Client: The target is the flagellar secretion chaperone FliS from Bacillota.

Target sequence: MPENPYQKYKKTRFETANREKLILMLYEGAIKSLNHAKKGMEEDNIELINESLKKSQDIINELMVSLNPEAGEIATNLYSLYDYMQRRLIEANLKKEIEPVKEVKKMVEELHETWKEAMLQVHKTKYAGQKKQGGFSLEG

Starting minibinder: SEEEDKKFFKNLAKKALKAAEKVLKKYKEDGGDPEIIKKMEKEAEKIAKEIKKAKSKDEAIKVLIKALFLAILALFFYAYLINN

The predicted pose of the binder on its target:
């Protein structure tokens, strides 16, 4: 199917978004899809479970492929954490268990808050110095 | 198992903390802000103690995220330093 103007607009806007905001948006999307998966488990809605867990895994995969290898061991550690999340969500879907979903959701929520706090600290430094900020080395 | 997961995440936390300390060392060597260095070294010491004390998978994951936070913050401050 050819790309329509609305899809083109969304892609361009996404690509011009601040790299820091992109990471936050991915975490927010993952939390939303994990909440849908939790609801699916609670309602025994197999279709909702499958759709929402697939979405969650796609978002986590996007986080994994966006890691900047030049960040070295920090990127490797984040990759290992995301890989653990993937394995837990696969288990959750195979066994239709809610607990791995809750675990991954809690981990994503903590990472989301961690990134927000880090960006706030850098933002305060930028205001104080009025200096040009370098790019995020963790984004690929 | 829970014990295997705990060990895995404690080891990851140690690696993340070491990475943070490595970046912080570069930051310090390249003339980084002394107040930022002092605060981050103090937090690194606190995290090291928390890694040793972690008794569960959940505690190990929490301390790993703290170590990753420190590492990410160190990278941001270092990137800021070298672009000025």
């Amino acid at each position: 199917m050819p790309e329509n103007p609305y899809q083109k607009y969304k892609k361009t806007r996404f690509e011009t978004a601040n790299r820091e905001k992109l990471i936050l948006m991915l975490y927010e999307g993952a939390i939303k899809s994990l909440n849908h998966a939790k609801k699916g488990m609670e309602e025994d809605n197999i279709e909702l479970i499958n759709e929402s867990l697939k979405k969650s895994q796609d978002i986590i995969n996007e986080l994994m492929v966006s890691l900047n290898p030049e960040a070295g061991e920090i990127a490797t550690n984040l990759y290992s954490l995301y890989d653990y999340m993937q394995r837990r969500l696969i288990e959750a879907n195979l066994k239709k268990e809610i607990e791995p979903v809750k675990e991954v959701k809690k981990m994503v929520e903590e990472l989301h808050e961690t990134w927000k706090e880090a960006m706030l600290q850098v933002h305060k430094t930028k205001y104080a110095g009025q200096k040009k900020q370098g790019g995020f080395s963790l984004e690929g | 198992s829970e014990e295997e997961d705990k060990k895995f995440f404690k080891n990851l936390a140690k690696k993340a903390l070491k990475a943070a300390e490595k970046v912080l060392k570069k930051y310090k060597e390249d003339g980084g802000d002394p107040e930022i260095i002092k605060k981050m070294e103090k937090e690194a010491e606190k995290i090291a103690k928390e890694i040793k004390k972690a008794k569960s998978k959940d505690e190990a994951i929490k301390v790993l995220i703290k170590a990753l936070f420190l590492a990410i913050l160190a990278l941001f401050f270092y990137a800021y330093l070298i672009n000025n």

Consultant: Every structure and binding outcome here is a computed prediction, and none comes from an experiment.

Client: What does A71F, in the binder's third helix, do in the first round?

Consultant: It brings a large predicted loss. Binder A71 rests against target I74, and with phenylalanine there, no reliable bound arrangement emerges. The likely reason is that a ring cannot fit where a methyl group sits.

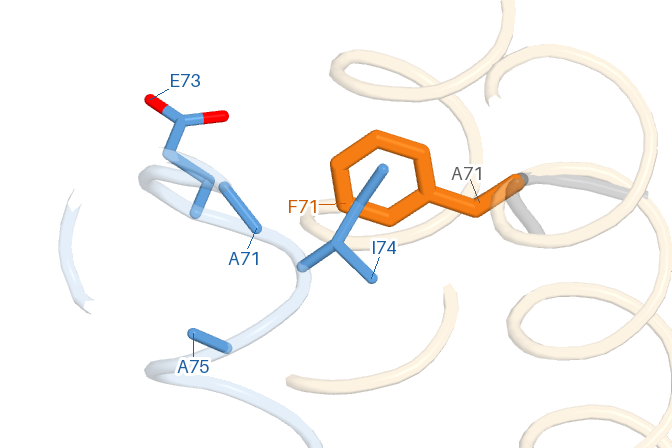
Binder swap A71F laid onto the earlier design's pose near target A71, E73, I74 and A75, with the old side chain gray, the new one orange and target residues blue. In every panel, a dashed line is a polar contact in that particular model; the text follows the consensus of the predictions, so the two can differ.

Client: And A71V at the same position?

Consultant: Predicted binding is weaker. Valine still meets target I74, but binder L75 loses its contact with that residue. Since valine costs less than phenylalanine, the penalty seems to grow with size, which suggests a tight space. Alanine stays.

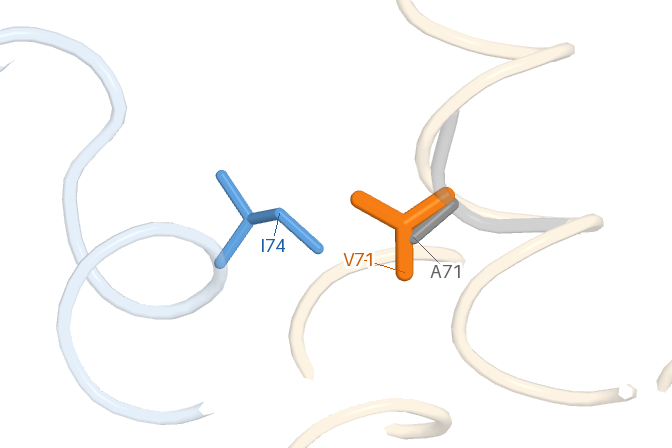
Binder swap A71V beside target I74, with the old binder laid onto the new pose.

Client: How does F77W, further along that helix, fare?

Consultant: Predicted binding is essentially unchanged. Binder F77 touches target T125, while the broader tryptophan also reaches target Q121 and V122. Covering more surface brings no evident benefit here, so the starting sequence remains the best design so far.

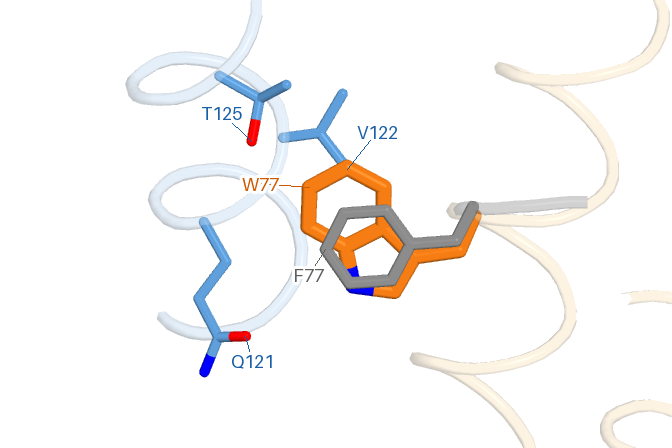
Binder swap F77W with target Q121, V122 and T125.

Client: What about A79F, near the binder's C-terminus?

Consultant: This swap is expected to help, and it is carried forward. Neither alanine nor phenylalanine holds a steady contact with the target here. Elsewhere, binder L12, L64 and L75 gain contacts with target N77, L81 and A71, respectively. The ring may adjust how the binder's helices settle, but its own contacts do not explain the gain.

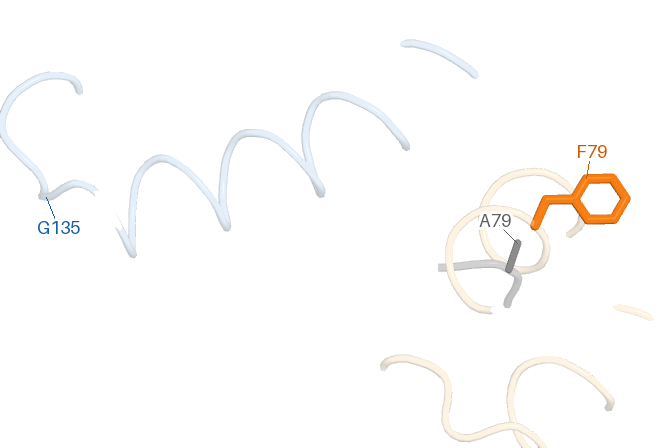
Binder swap A79F with target G135.

Client: With F79 in place, what happens with L73V in the third helix?

Consultant: Predicted binding is reduced, so leucine stays. Binder L73 lies against target A118 and Q121, whereas valine keeps A118 and trades Q121 for V122. Nearby, binder F76 leaves target W115 and A118 and picks up F136. A shorter side chain that branches close to the backbone may shift the way this helix sits.

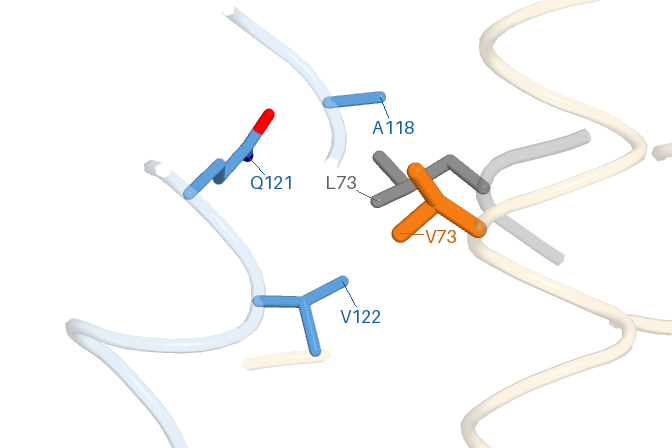
Binder swap L73V with target A118, Q121 and V122.

Client: What does A19R do in the binder's first helix?

Consultant: It is expected to hurt badly and is dropped. Binder A19 only grazes target E73 and I74, and the arginine variant has no dependable modelled placement. A positive charge near E73 might look attractive, but the long side chain probably lacks room.

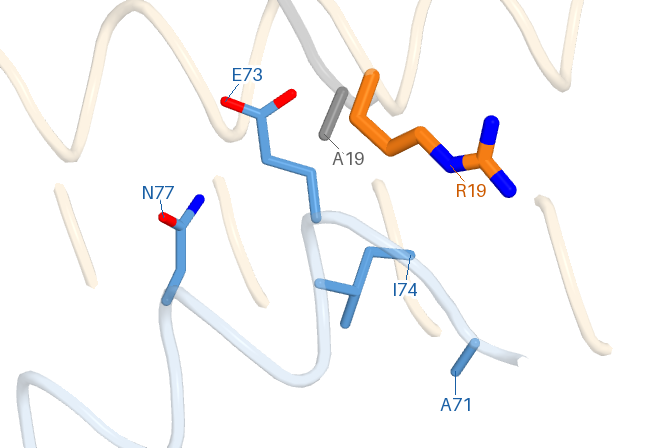
Binder swap A19R with target A71, E73, I74 and N77.

Client: And F69D, back in the third helix?

Consultant: The predicted loss is large, and phenylalanine stays. Binder F69 spreads across target T114, E117 and A118, while aspartate leaves the complex without a trustworthy pose. The swap removes a broad nonpolar surface and would put a negative charge near target E117, and either could contribute.

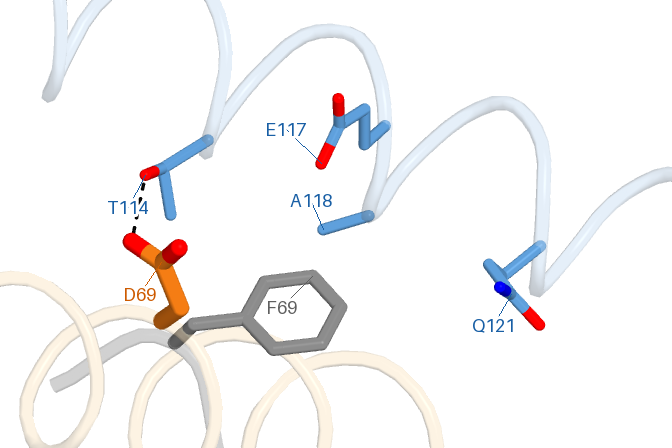
Binder swap F69D with target T114, E117, A118 and Q121.

Client: How does the round with F76L, in the same helix, turn out?

Consultant: Predicted binding is improved, so L76 joins F79 in the best design so far. The phenylalanine contacts target W115, A118, M119 and V122, and leucine keeps all but W115. Farther away, binder F8 gains target Y84 and binder L12 gains target L81. A smaller hydrophobic side chain may fit this patch more comfortably and let the first helix settle closer.

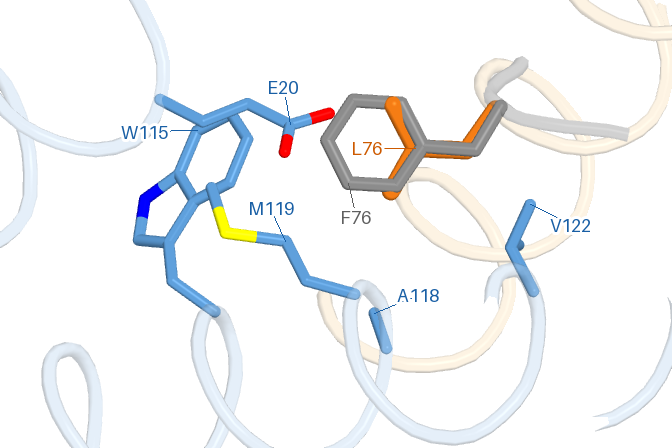
Binder swap F76L with target E20, W115, A118, M119 and V122.

Client: What about L73I, one turn back along the binder?

Consultant: Predicted binding is much weaker, and leucine is retained. Isoleucine holds target A118 but loses Q121, and the newly gained contacts of binder F8 and L12 disappear. Isoleucine and leucine are the same size, so shape is the likelier cause. Like valine, isoleucine branches at its beta carbon, which may suit this helical position poorly.

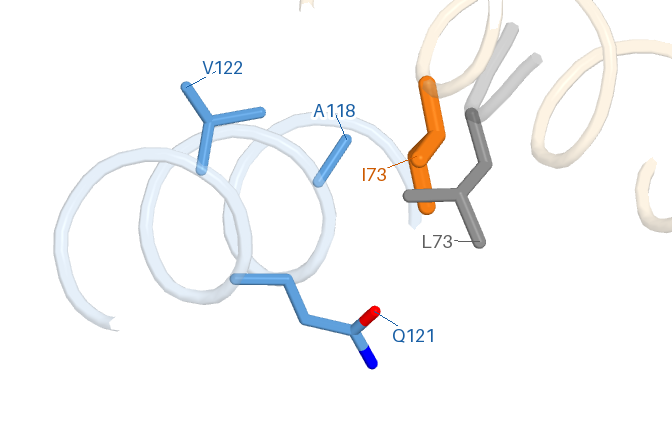
Binder swap L73I with target A118, Q121 and V122.

Client: What comes of F8L in the first helix?

Consultant: It is expected to reduce affinity sharply, so it is set aside. Binder F8 leans on target Y84, whereas leucine finds no lasting partner. Binder F9, L12 and I65 also lose contacts with target M107, L81 and L111, respectively. The pairing of aromatic rings may steady this whole end of the interface.

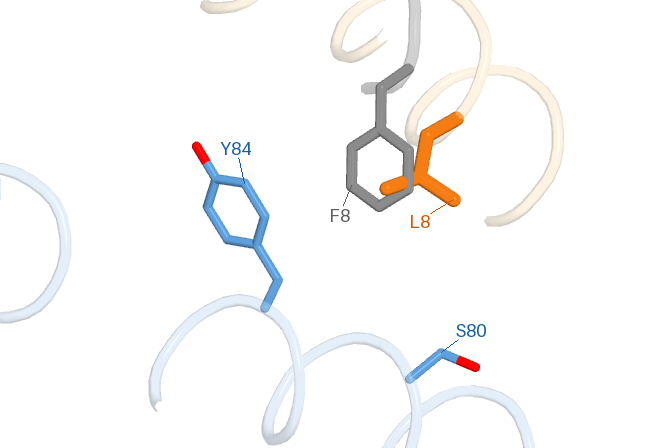
Binder swap F8L with target S80 and Y84.

Client: And K15L, two turns along that helix?

Consultant: Predicted binding stays about level. Lysine and leucine each just brush target N77, and no other contacts change. The position seems too lightly engaged for the choice between these charged and nonpolar side chains to matter. The binder keeps K15.

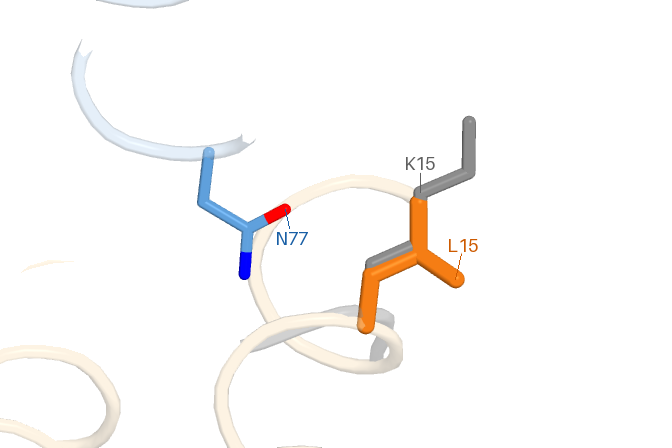
Binder swap K15L with target N77.

Client: What does L64A do in the third helix?

Consultant: It makes little difference to predicted binding and is not adopted. Alanine gives up the leucine's contact with target L81, and binder K57 loses its hydrogen bond to target Y84, while binder L68 gains target N77. The lost interactions are apparently dispensable or compensated.

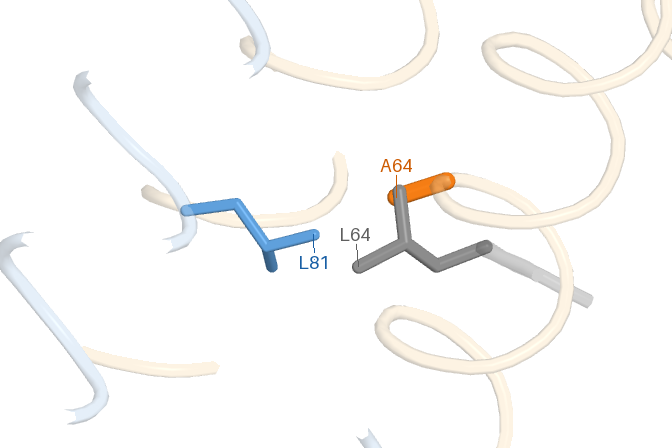
Binder swap L64A with target L81.

Client: How about F8H in the first helix?

Consultant: That gives a large predicted loss, so F8 stays. Histidine loses target Y84 and merely skims S80, and the salt bridge from binder K22 to target E73 goes too. Neither a smaller polar ring nor the nonpolar leucine replaces phenylalanine, which suggests that this position needs both ring shape and hydrophobicity.

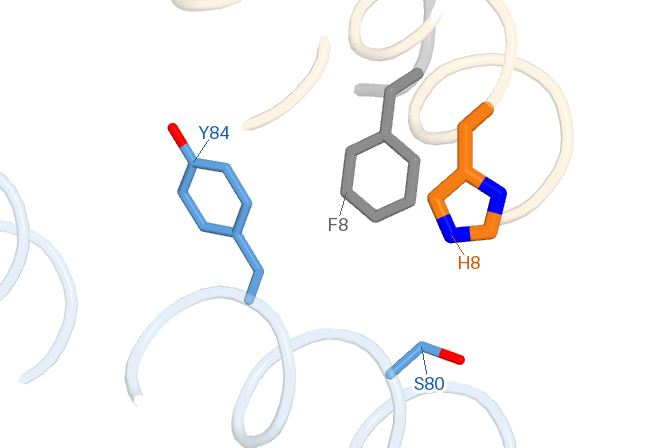
Binder swap F8H with target S80 and Y84.

Client: What happens with D5I, near the binder's N-terminus?

Consultant: Predicted binding is greatly reduced, and aspartate is kept. Binder D5 hardly reaches target Y84, while isoleucine settles against it. However, binder F8 loses Y84, and binder F9 moves from target M107 to L81, which binder L12 no longer touches. The new side chain may be displacing a more useful partner of Y84.

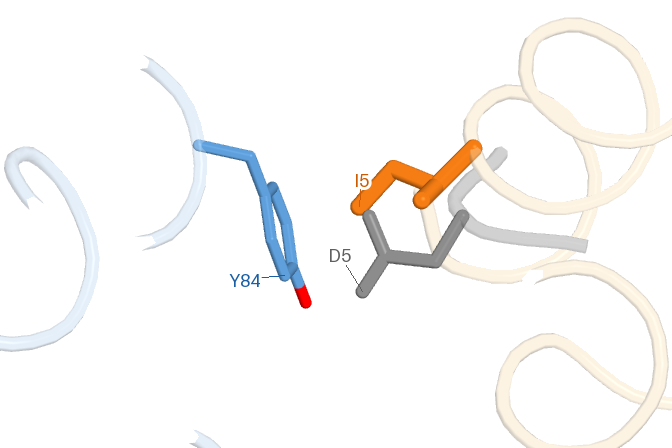
Binder swap D5I with target Y84.

Client: And the round with A19I, also in the first helix?

Consultant: This swap is expected to hurt considerably, so alanine remains. In the best design so far, binder A19 sits against target E73. Isoleucine adds target I74, but binder F8 loses target Y84 and binder L12 loses target N77 and L81. Taken with the arginine result, this suggests that bulk here props the first helix away from the target.

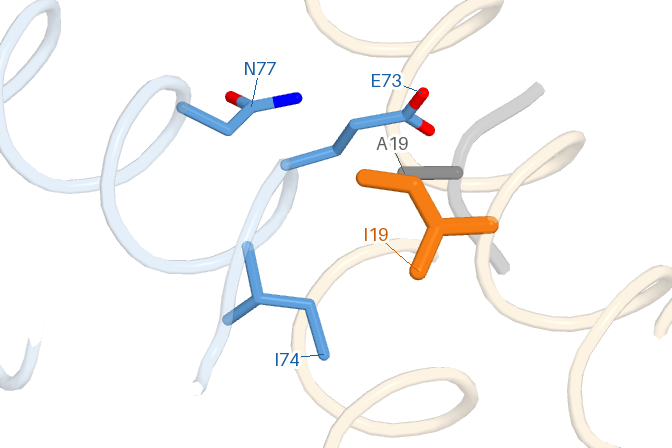
Binder swap A19I with target E73, I74 and N77.

Client: What does I65F do in the third helix?

Consultant: It is expected to enhance affinity, and it is kept. Binder I65 contacts target E110 and L111, and phenylalanine holds both while reaching L81 and M107. Binder I61 also gains target M107, although binder L12, L64 and L68 lose target S80, L81 and L78, respectively. The ring plausibly fills a hydrophobic space between target helices well enough to outweigh those losses.

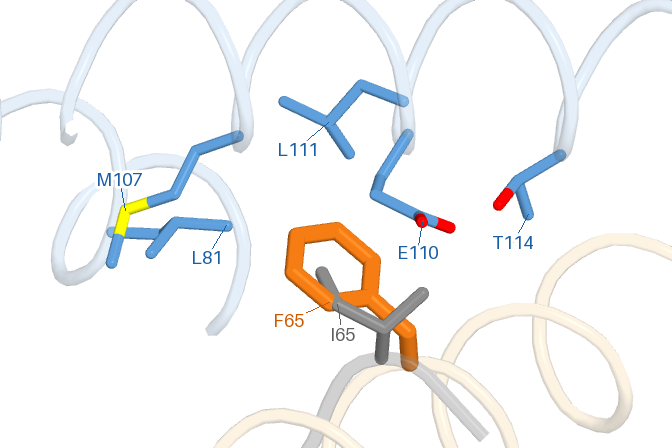
Binder swap I65F with target L81, M107, E110, L111 and T114.

Client: Which design is best overall?

Consultant: The one carrying A79F, F76L and I65F. Its predicted binding is much stronger than that of the starting design, and its interface is modelled with confidence.

Final sequence: SEEEDKKFFKNLAKKALKAAEKVLKKYKEDGGDPEIIKKMEKEAEKIAKEIKKAKSKDEAIKVLFKALFLAILALLFYFYLINN

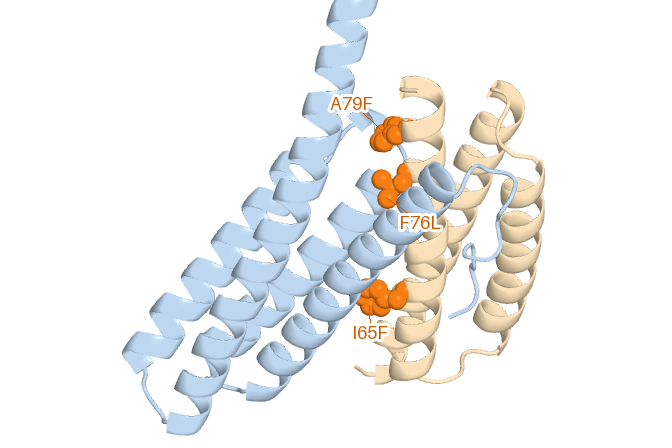
The whole final complex, with the target pale blue, the binder pale orange and the side chains from I65F, F76L and A79F as orange spheres.

Client: So what does this target want from a binder?

Consultant: The predictions favor a largely hydrophobic face on the binder's third helix, with each side chain matched to its space. Phenylalanine suits position 65, against target L81, M107, E110 and L111, and position 69, against target T114, E117 and A118. Leucine suits both 73 and 76, around target A118, and alanine suits 71, beside target I74. Binder F77 covers target V122, T125 and F136, while F79 appears to help indirectly.

On the binder's first helix, they favor phenylalanine at 8 against target Y84 and a small residue at 19, with F9 and L12 extending the nonpolar face. Binder K22 and K57 form modelled salt bridges with target E73 and E103, though no swap tests them directly.

The predictions argue against bulk at binder positions 19 and 71, beta-branched residues at 73, aspartate at 69, leucine or histidine at 8, and isoleucine at 5. Above all, they favor judging a side chain by how the whole interface fits, because a new local contact can come at the cost of better ones elsewhere.